Biochemist: A tyrosine on one of the target's helices stands out, with both oily and charged binder residues around it. The target is a BTB domain-containing protein from Diversisporales, possibly just one domain.

Target sequence: MSTRQRKNLPSINQRIRKFRVKSSHIGRKLIDGNPITSYLIEKLHLIGYQYYNDKSTSFAELRVEGITRTFWIHKEFLVLQSNFFHEIFNDKNIGTVINITVPSPGTFESILEYLYDGNEEKWYDTFTTENWNSVWENISYLELGSKARAICISFCENQIN

Starting 67-residue minibinder: MTEAEKFERVASLLVRMVVKVFDSYKKNGKDFTEVFKSLFDKLDKYSPPIWLRLLLLLYEVFEEFSE

The two are predicted to dock like this:
């Protein structure tokens, strides 16, 4: 409890967003189309390379079924870009070890790195004719935003032509 | 003063400033986006650990005024 009570203004420990029910039921309206969210994501991507998989700054260990390594994650890089992670980190009972499954473990790591550094070209270069559908399944499952979907769609369109 | 008390003081001042700016812009029907960016850019001069810890809190304040 802080040493001074504030007049109904939020604090880091006092607020829980109430959007997760609507988002999980009808999609990620909050993530797309918000200029502030886009601005914050841009700022996060500028520093993400310093934080990606950095145990010393991480608050949680992510374990993914089908991937033998663990990931040291930071909710700030995830919750504005993924409704799936937004719902996970709105759970007050979430521990310091988080176990998840994803449709395609083999393409998850490159997605996670993209969420940190925003490097579209590097992420696009990991797509192949054999894996792009798996990437799309993970994008859909994690409920990523329109930028991530557009990158994958661009690859798919290039394969058709 | 403890590190937690310093952080809470900075967070309190920042939230009060943001609330006042957003309230004024909402009453005048003005776009919050550029004002928020300008305010956050002032925080960008501090080390990333400081504004990173405040980021989700500030986003919550913005969301309250956007609804």
């Amino acid at each position: 409890m802080s040493t001074r009570q504030r007049k109904n203004l939020p604090s880091i420990n006092q607020r829980i967003r109430k959007f997760r029910v609507k988002s999980s039921h009808i999609g990620r309206k909050l993530i797309d189309g918000n200029p502030i969210t886009s601005y914050l994501i841009e700022k996060l991507h500028l520093i993400g390379y310093q934080y990606y998989n950095d145990k010393s700054t991480s608050f949680a260990e992510l374990r993914v079924e089908g991937i033998t390594r663990t990931f040291w994650i930071h909710k700030e890089f995830l919750v504005l870009q993924s409704n799936f992670f937004h719902e996970i980190f709105n759970d007050k009972n979430i521990g310091t070890v988080i176990n998840i499954t994803v449709p395609s473990p083999g393409t998850f790591e490159s997605i996670l790195e993209y969420l940190y550094d925003g490097n579209e070209e590097k992420w696009y270069d990991t797509f192949t004719t054999e894996n792009w559908n798996s990437v799309w399944e993970n994008i859909s499952y994690l409920e990523l935003g329109s930028k991530a979907r557009a990158i994958c769609i661009s690859f798919c369109e290039n394969q058709i032509n | 003063m403890t590190e937690a008390e310093k952080f809470e003081r900075v967070a309190s001042l920042l939230v009060r400033m943001v609330v006042k700016v957003f309230d004024s812009y909402k009453k005048n029907g003005k776009d919050f986006t550029e004002v928020f960016k300008s305010l956050f850019d002032k925080l960008d001069k501090y080390s990333p650990p400081i504004w990173l810890r405040l980021l989700l809190l500030l986003y919550e304040v913005f969301e309250e005024f956007s609804e």

Structural biologist: That is the target's Y39, met by the binder's second helix. All structures and outcomes here are computed, and only experiments could confirm them.

Biochemist: With the starting design as our template, what does E5Q+F7Y do?

Structural biologist: Predicted binding is much weaker. Neither position, both in binder helix 1, has a steady target contact beforehand, and the candidate cannot be placed reliably, so contacts offer no explanation.

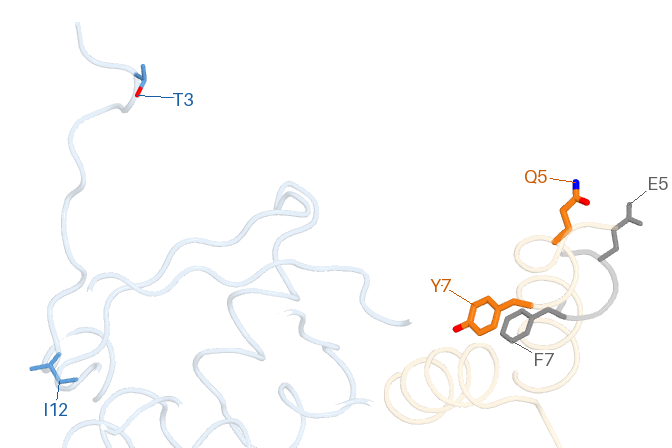
E5Q+F7Y near target T3 and I12, with old side chains gray, new ones orange and target residues blue. Only one of the repeated predictions is pictured each time, with dashes for its possible hydrogen bonds; the text goes by what most predictions agree on, which may be fewer bonds.

Biochemist: And E5F+E60R?

Structural biologist: The predicted effect is negative. Both glutamates, in helices 1 and 3, lack steady target contacts, and the new pose is uncertain. The pair makes the binder more positive, but the cause is unclear.

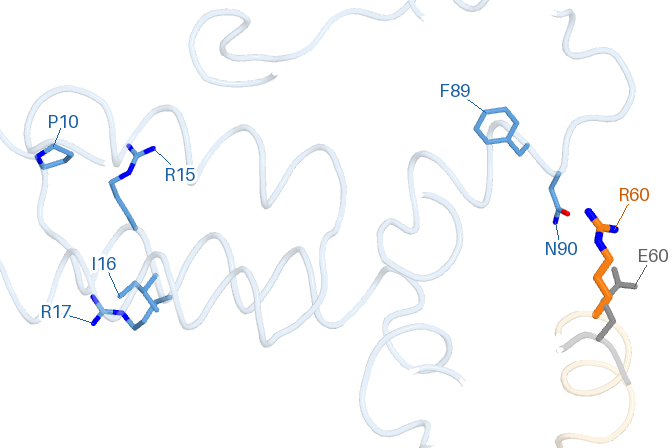
E60R with target P10, R15, I16, R17, F89 and N90.

Biochemist: What about P48H, in helix 3?

Structural biologist: It is far less likely to bind, by the model. Proline rests against target I47, and with histidine no dependable pose emerges. A compact, rigid ring may suit this spot better than a larger, polar one.

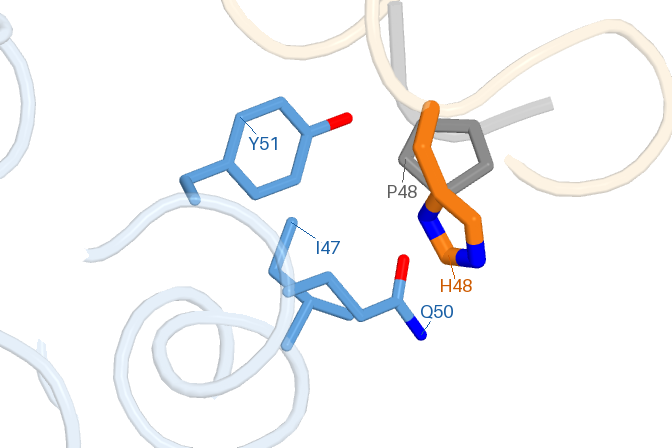
P48H with target I47, Q50 and Y51.

Biochemist: How does Y59M fare?

Structural biologist: It is computed to be strongly unfavorable. This helix 3 tyrosine lies against target I36, L40 and L80 and hydrogen-bonds to T37. The candidate's placement is uncertain, but methionine has neither ring nor hydroxyl, and either loss could matter.

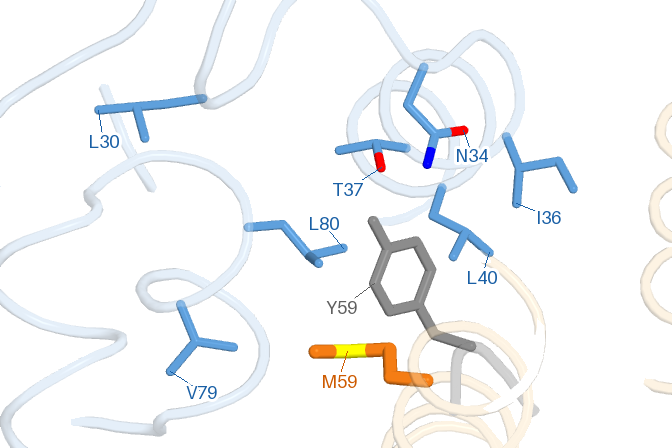
Y59M with target residues including I36, T37, L40 and L80.

Biochemist: And F32L, in helix 2?

Structural biologist: Predicted binding is stronger, and this candidate becomes the template. Neither side chain steadily touches the target, so the benefit may be indirect, perhaps through how the binder's helices fit together.

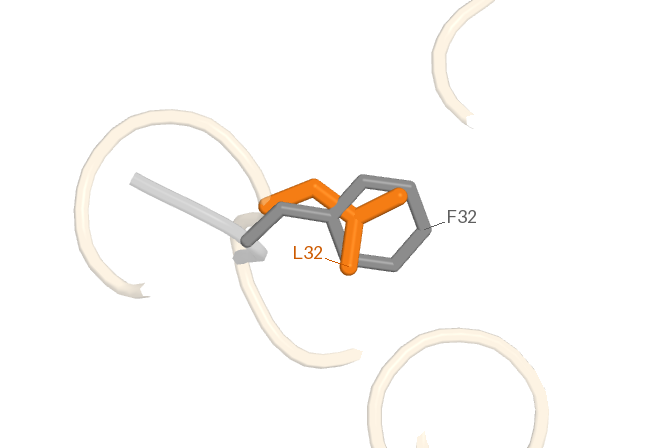
F32L, with the old binder laid onto the new pose and no target residue close enough to draw.

Biochemist: What does the same swap do at F62L?

Structural biologist: The predicted effect is strongly negative. F62, in helix 3, leans on target I36, and the leucine version finds no reliable pose. A broad aromatic face may cover that isoleucine better.

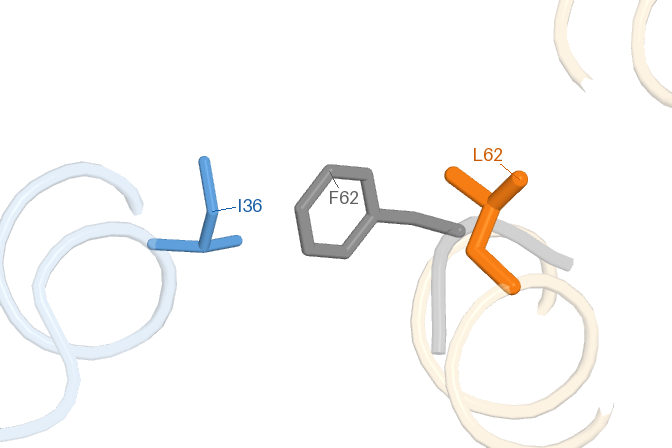
F62L beside target I36, with the variant laid onto the earlier design's pose.

Biochemist: What happens with D23Y+F40W?

Structural biologist: Predicted binding is far weaker. In the template, binder D23 touches target I12 and forms a salt bridge with R15, while binder F40 sits against Y39, L40 and K43. The new pose is unresolved. Lost charge, added bulk or both could be responsible.

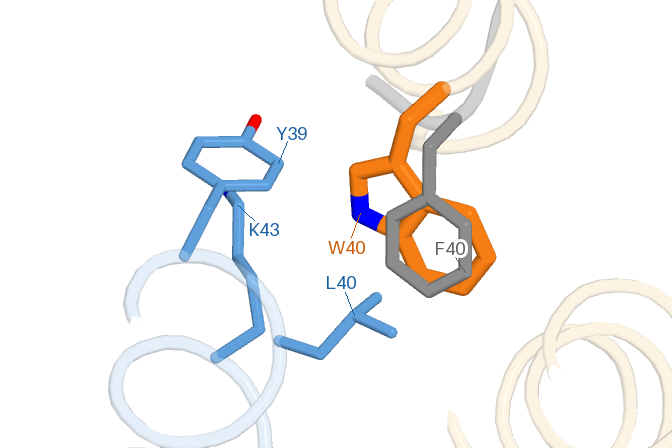
F40W with target Y39, L40 and K43.

Biochemist: And T33L?

Structural biologist: By the model, it is much less likely to bind. This helix 2 threonine touches target I36, and the candidate has no convincing placement. Leucine is oilier, but may be too long here.

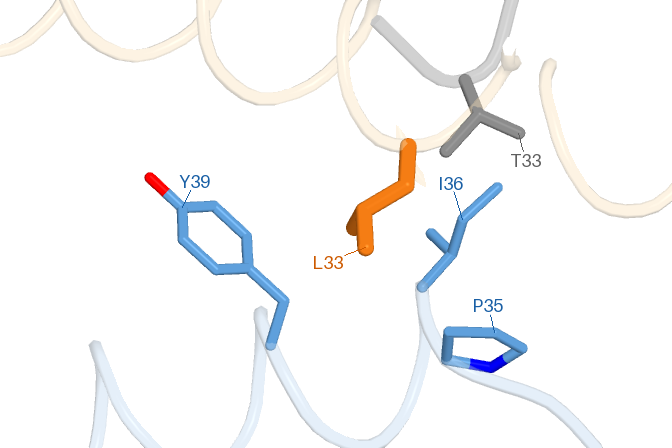
T33L with target P35, I36 and Y39.

Biochemist: What about L52I, in helix 3?

Structural biologist: That is computed to be highly unfavorable. Leucine contacts target Y51, E76 and F77; isoleucine keeps the first two but trades F77 for I47. Branching closer to the backbone may alter the fit in this setting.

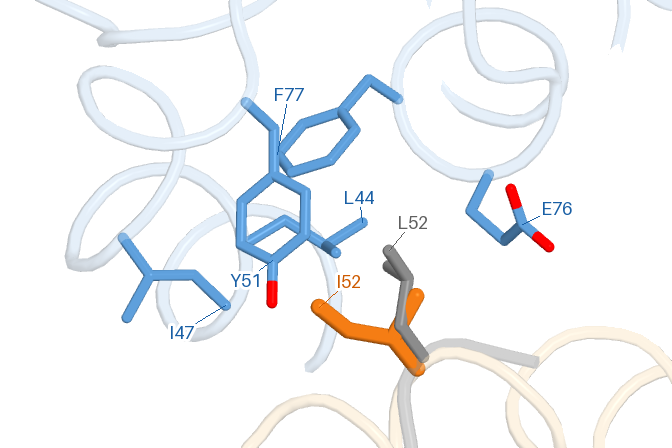
L52I with target L44, I47, Y51, E76 and F77.

Biochemist: How about K27L+F36K?

Structural biologist: Predicted binding is much weaker. Binder position 27 goes from no steady contact to grazing target Q5. Binder F36 covers target I36, Y39 and L40, whereas lysine keeps only I36. Binder T33 and K37 leave I36, and K37 loses its backbone hydrogen bond to Y39. New contacts with target I16, F19 and I36 apparently cannot compensate. Charge on an oily patch is a plausible cause, though the mutations are not separated.

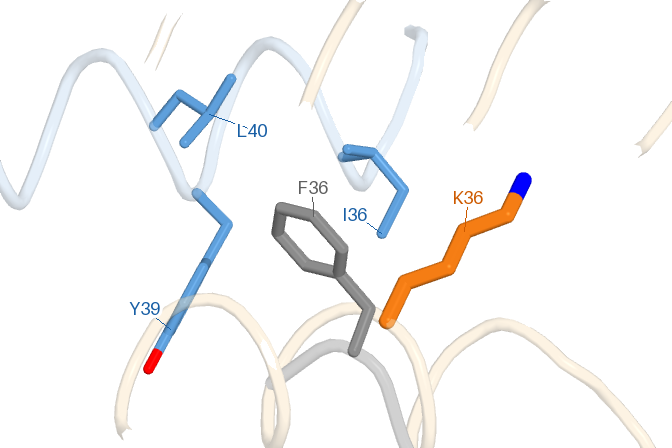
F36K with target I36, Y39 and L40.

Biochemist: And the charge reversal E64R?

Structural biologist: Predicted binding is essentially unchanged, so the template stays. The helix 3 glutamate pairs with target K18 and touches F19; arginine holds neither, while binder T33 gains contact with target P35. That salt bridge seems dispensable.

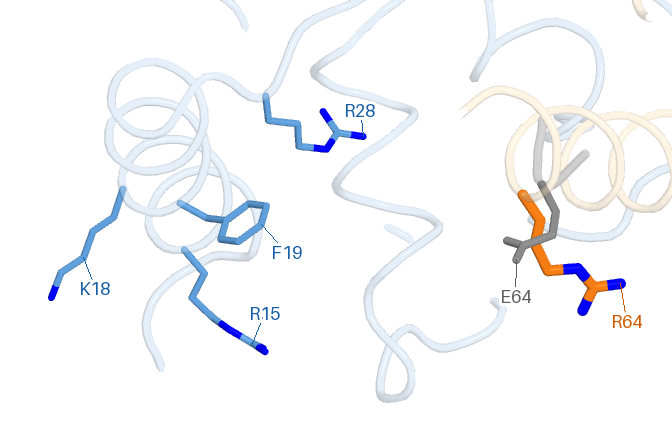
E64R with target R15, K18, F19 and R28.

Biochemist: What does E8Q+F62M give?

Structural biologist: A large negative predicted effect. In the template, binder E8 touches target K22 and F62 meets I36; the candidate cannot be positioned with confidence. This fits a preference for the ring at 62, though E8Q may contribute.

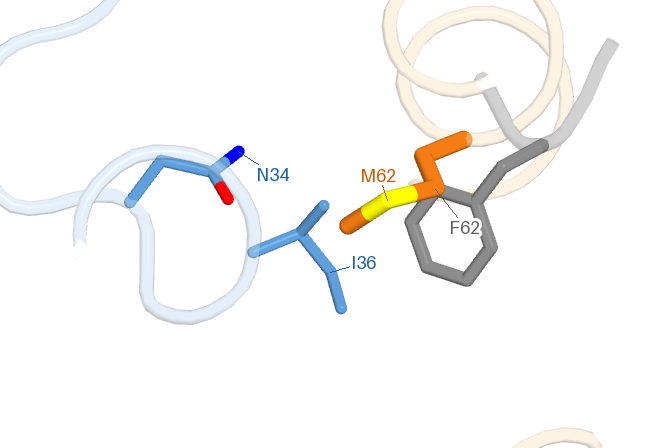
F62M with target N34 and I36, the variant laid onto the earlier design's pose.

Biochemist: And P49N+L52I?

Structural biologist: This candidate is more likely to bind, by the model, and becomes the template. Proline only brushes target Y51, whereas asparagine hydrogen-bonds to it through backbone and side chain. Isoleucine now reaches I47 while retaining Y51, E76 and F77, and binder D41 gains packing against Y39. Since L52I alone is unfavorable, N49 seems to make the difference, perhaps by anchoring this end of helix 3. We have no prediction for P49N by itself.

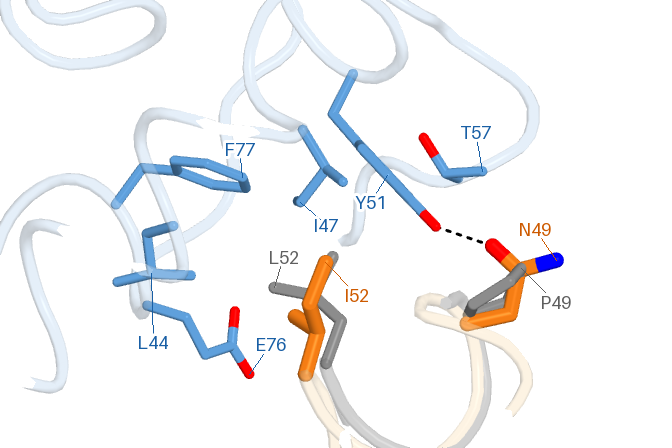
P49N+L52I with target L44, I47, Y51, T57, E76 and F77.

Biochemist: What does P48H do on this template?

Structural biologist: It is computed to be very unfavorable. Histidine keeps proline's contacts with target I47 and Y51 and adds hydrogen bonds to Q50 and Y51, while binder D44 loses its packing on target K43. Proline's rigidity may be worth more than those extra bonds.

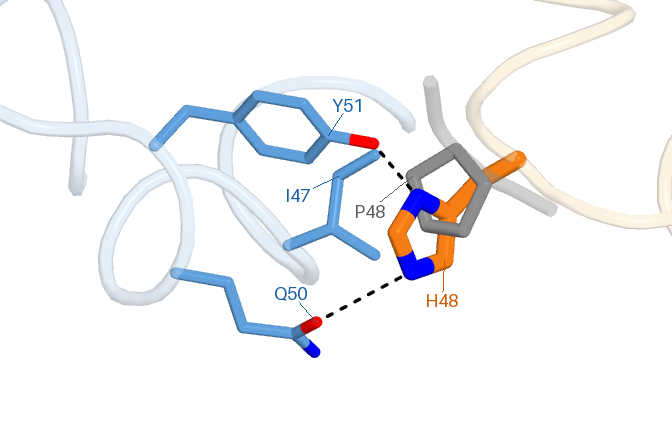
P48H with target I47, Q50 and Y51.

Biochemist: And F7W+T33I?

Structural biologist: Predicted binding is far weaker. Binder F7 rests on target V21 in this template, and T33 on I36; the candidate's pose is uncertain. Both replacements are bulkier, so either could crowd the interface.

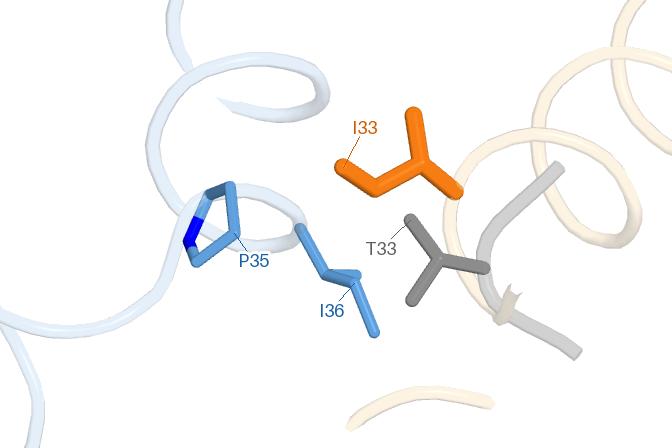
T33I with target P35 and I36.

Biochemist: What about T33L here?

Structural biologist: The predicted effect is strongly negative. Leucine still touches target I36, but binder K37 no longer does, and both K37 and D41 lose backbone hydrogen bonds to target Y39. The larger side chain may nudge helix 2 out of place.

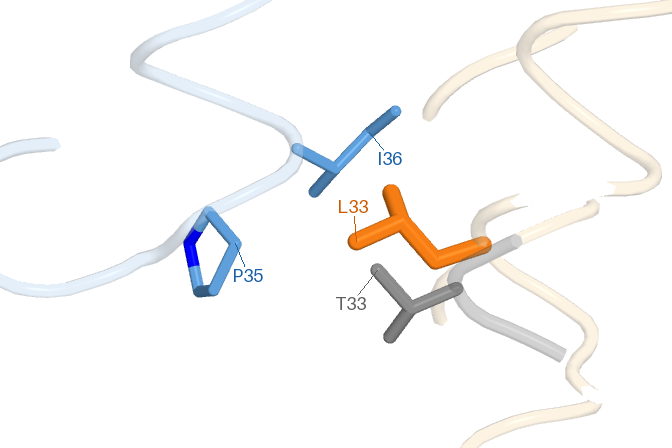
T33L with target P35 and I36.

Biochemist: Which design comes out best overall?

Structural biologist: The one carrying F32L+P49N+L52I. Its predicted binding is far stronger than the starting design's, and its interface is modelled with confidence.

Final sequence: MTEAEKFERVASLLVRMVVKVFDSYKKNGKDLTEVFKSLFDKLDKYSPNIWIRLLLLLYEVFEEFSE

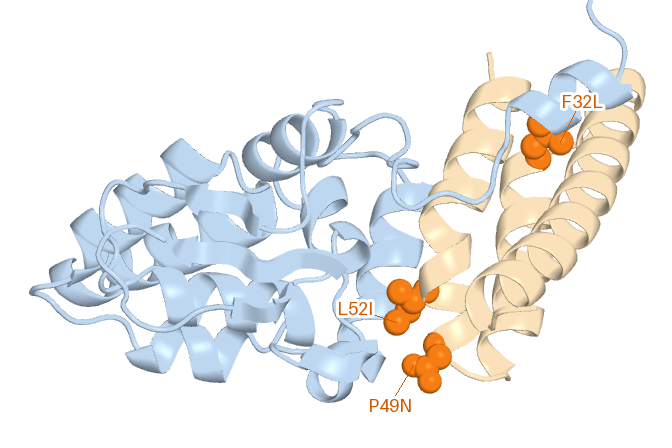
The final complex, with the target pale blue, the binder pale orange and side chains that differ from the start as orange spheres.

Biochemist: So what does this target want from a binder?

Structural biologist: The predictions favor aromatic cover around target I36 and L40, supplied by binder F36, F40, Y59 and F62, with Y59 also hydrogen-bonding to T37. Small T33 appears to let K37 and D41 reach target Y39, while acidic D41 and D44 pair with K43.

Around target I47 and Y51, they favor rigid P48 and hydrogen-bonding N49 together with I52. Binder W51, L55 and L56 extend the hydrophobic face, and helix 1 meets target I12, I16 and V21, though no candidate isolates these contributions. Away from the interface, leucine is preferred to phenylalanine at 32.

They argue against bulk at 33, histidine at 48, losing the rings at 59 or 62, isoleucine at 52 while proline remains at 49 and, less certainly, charge at 36.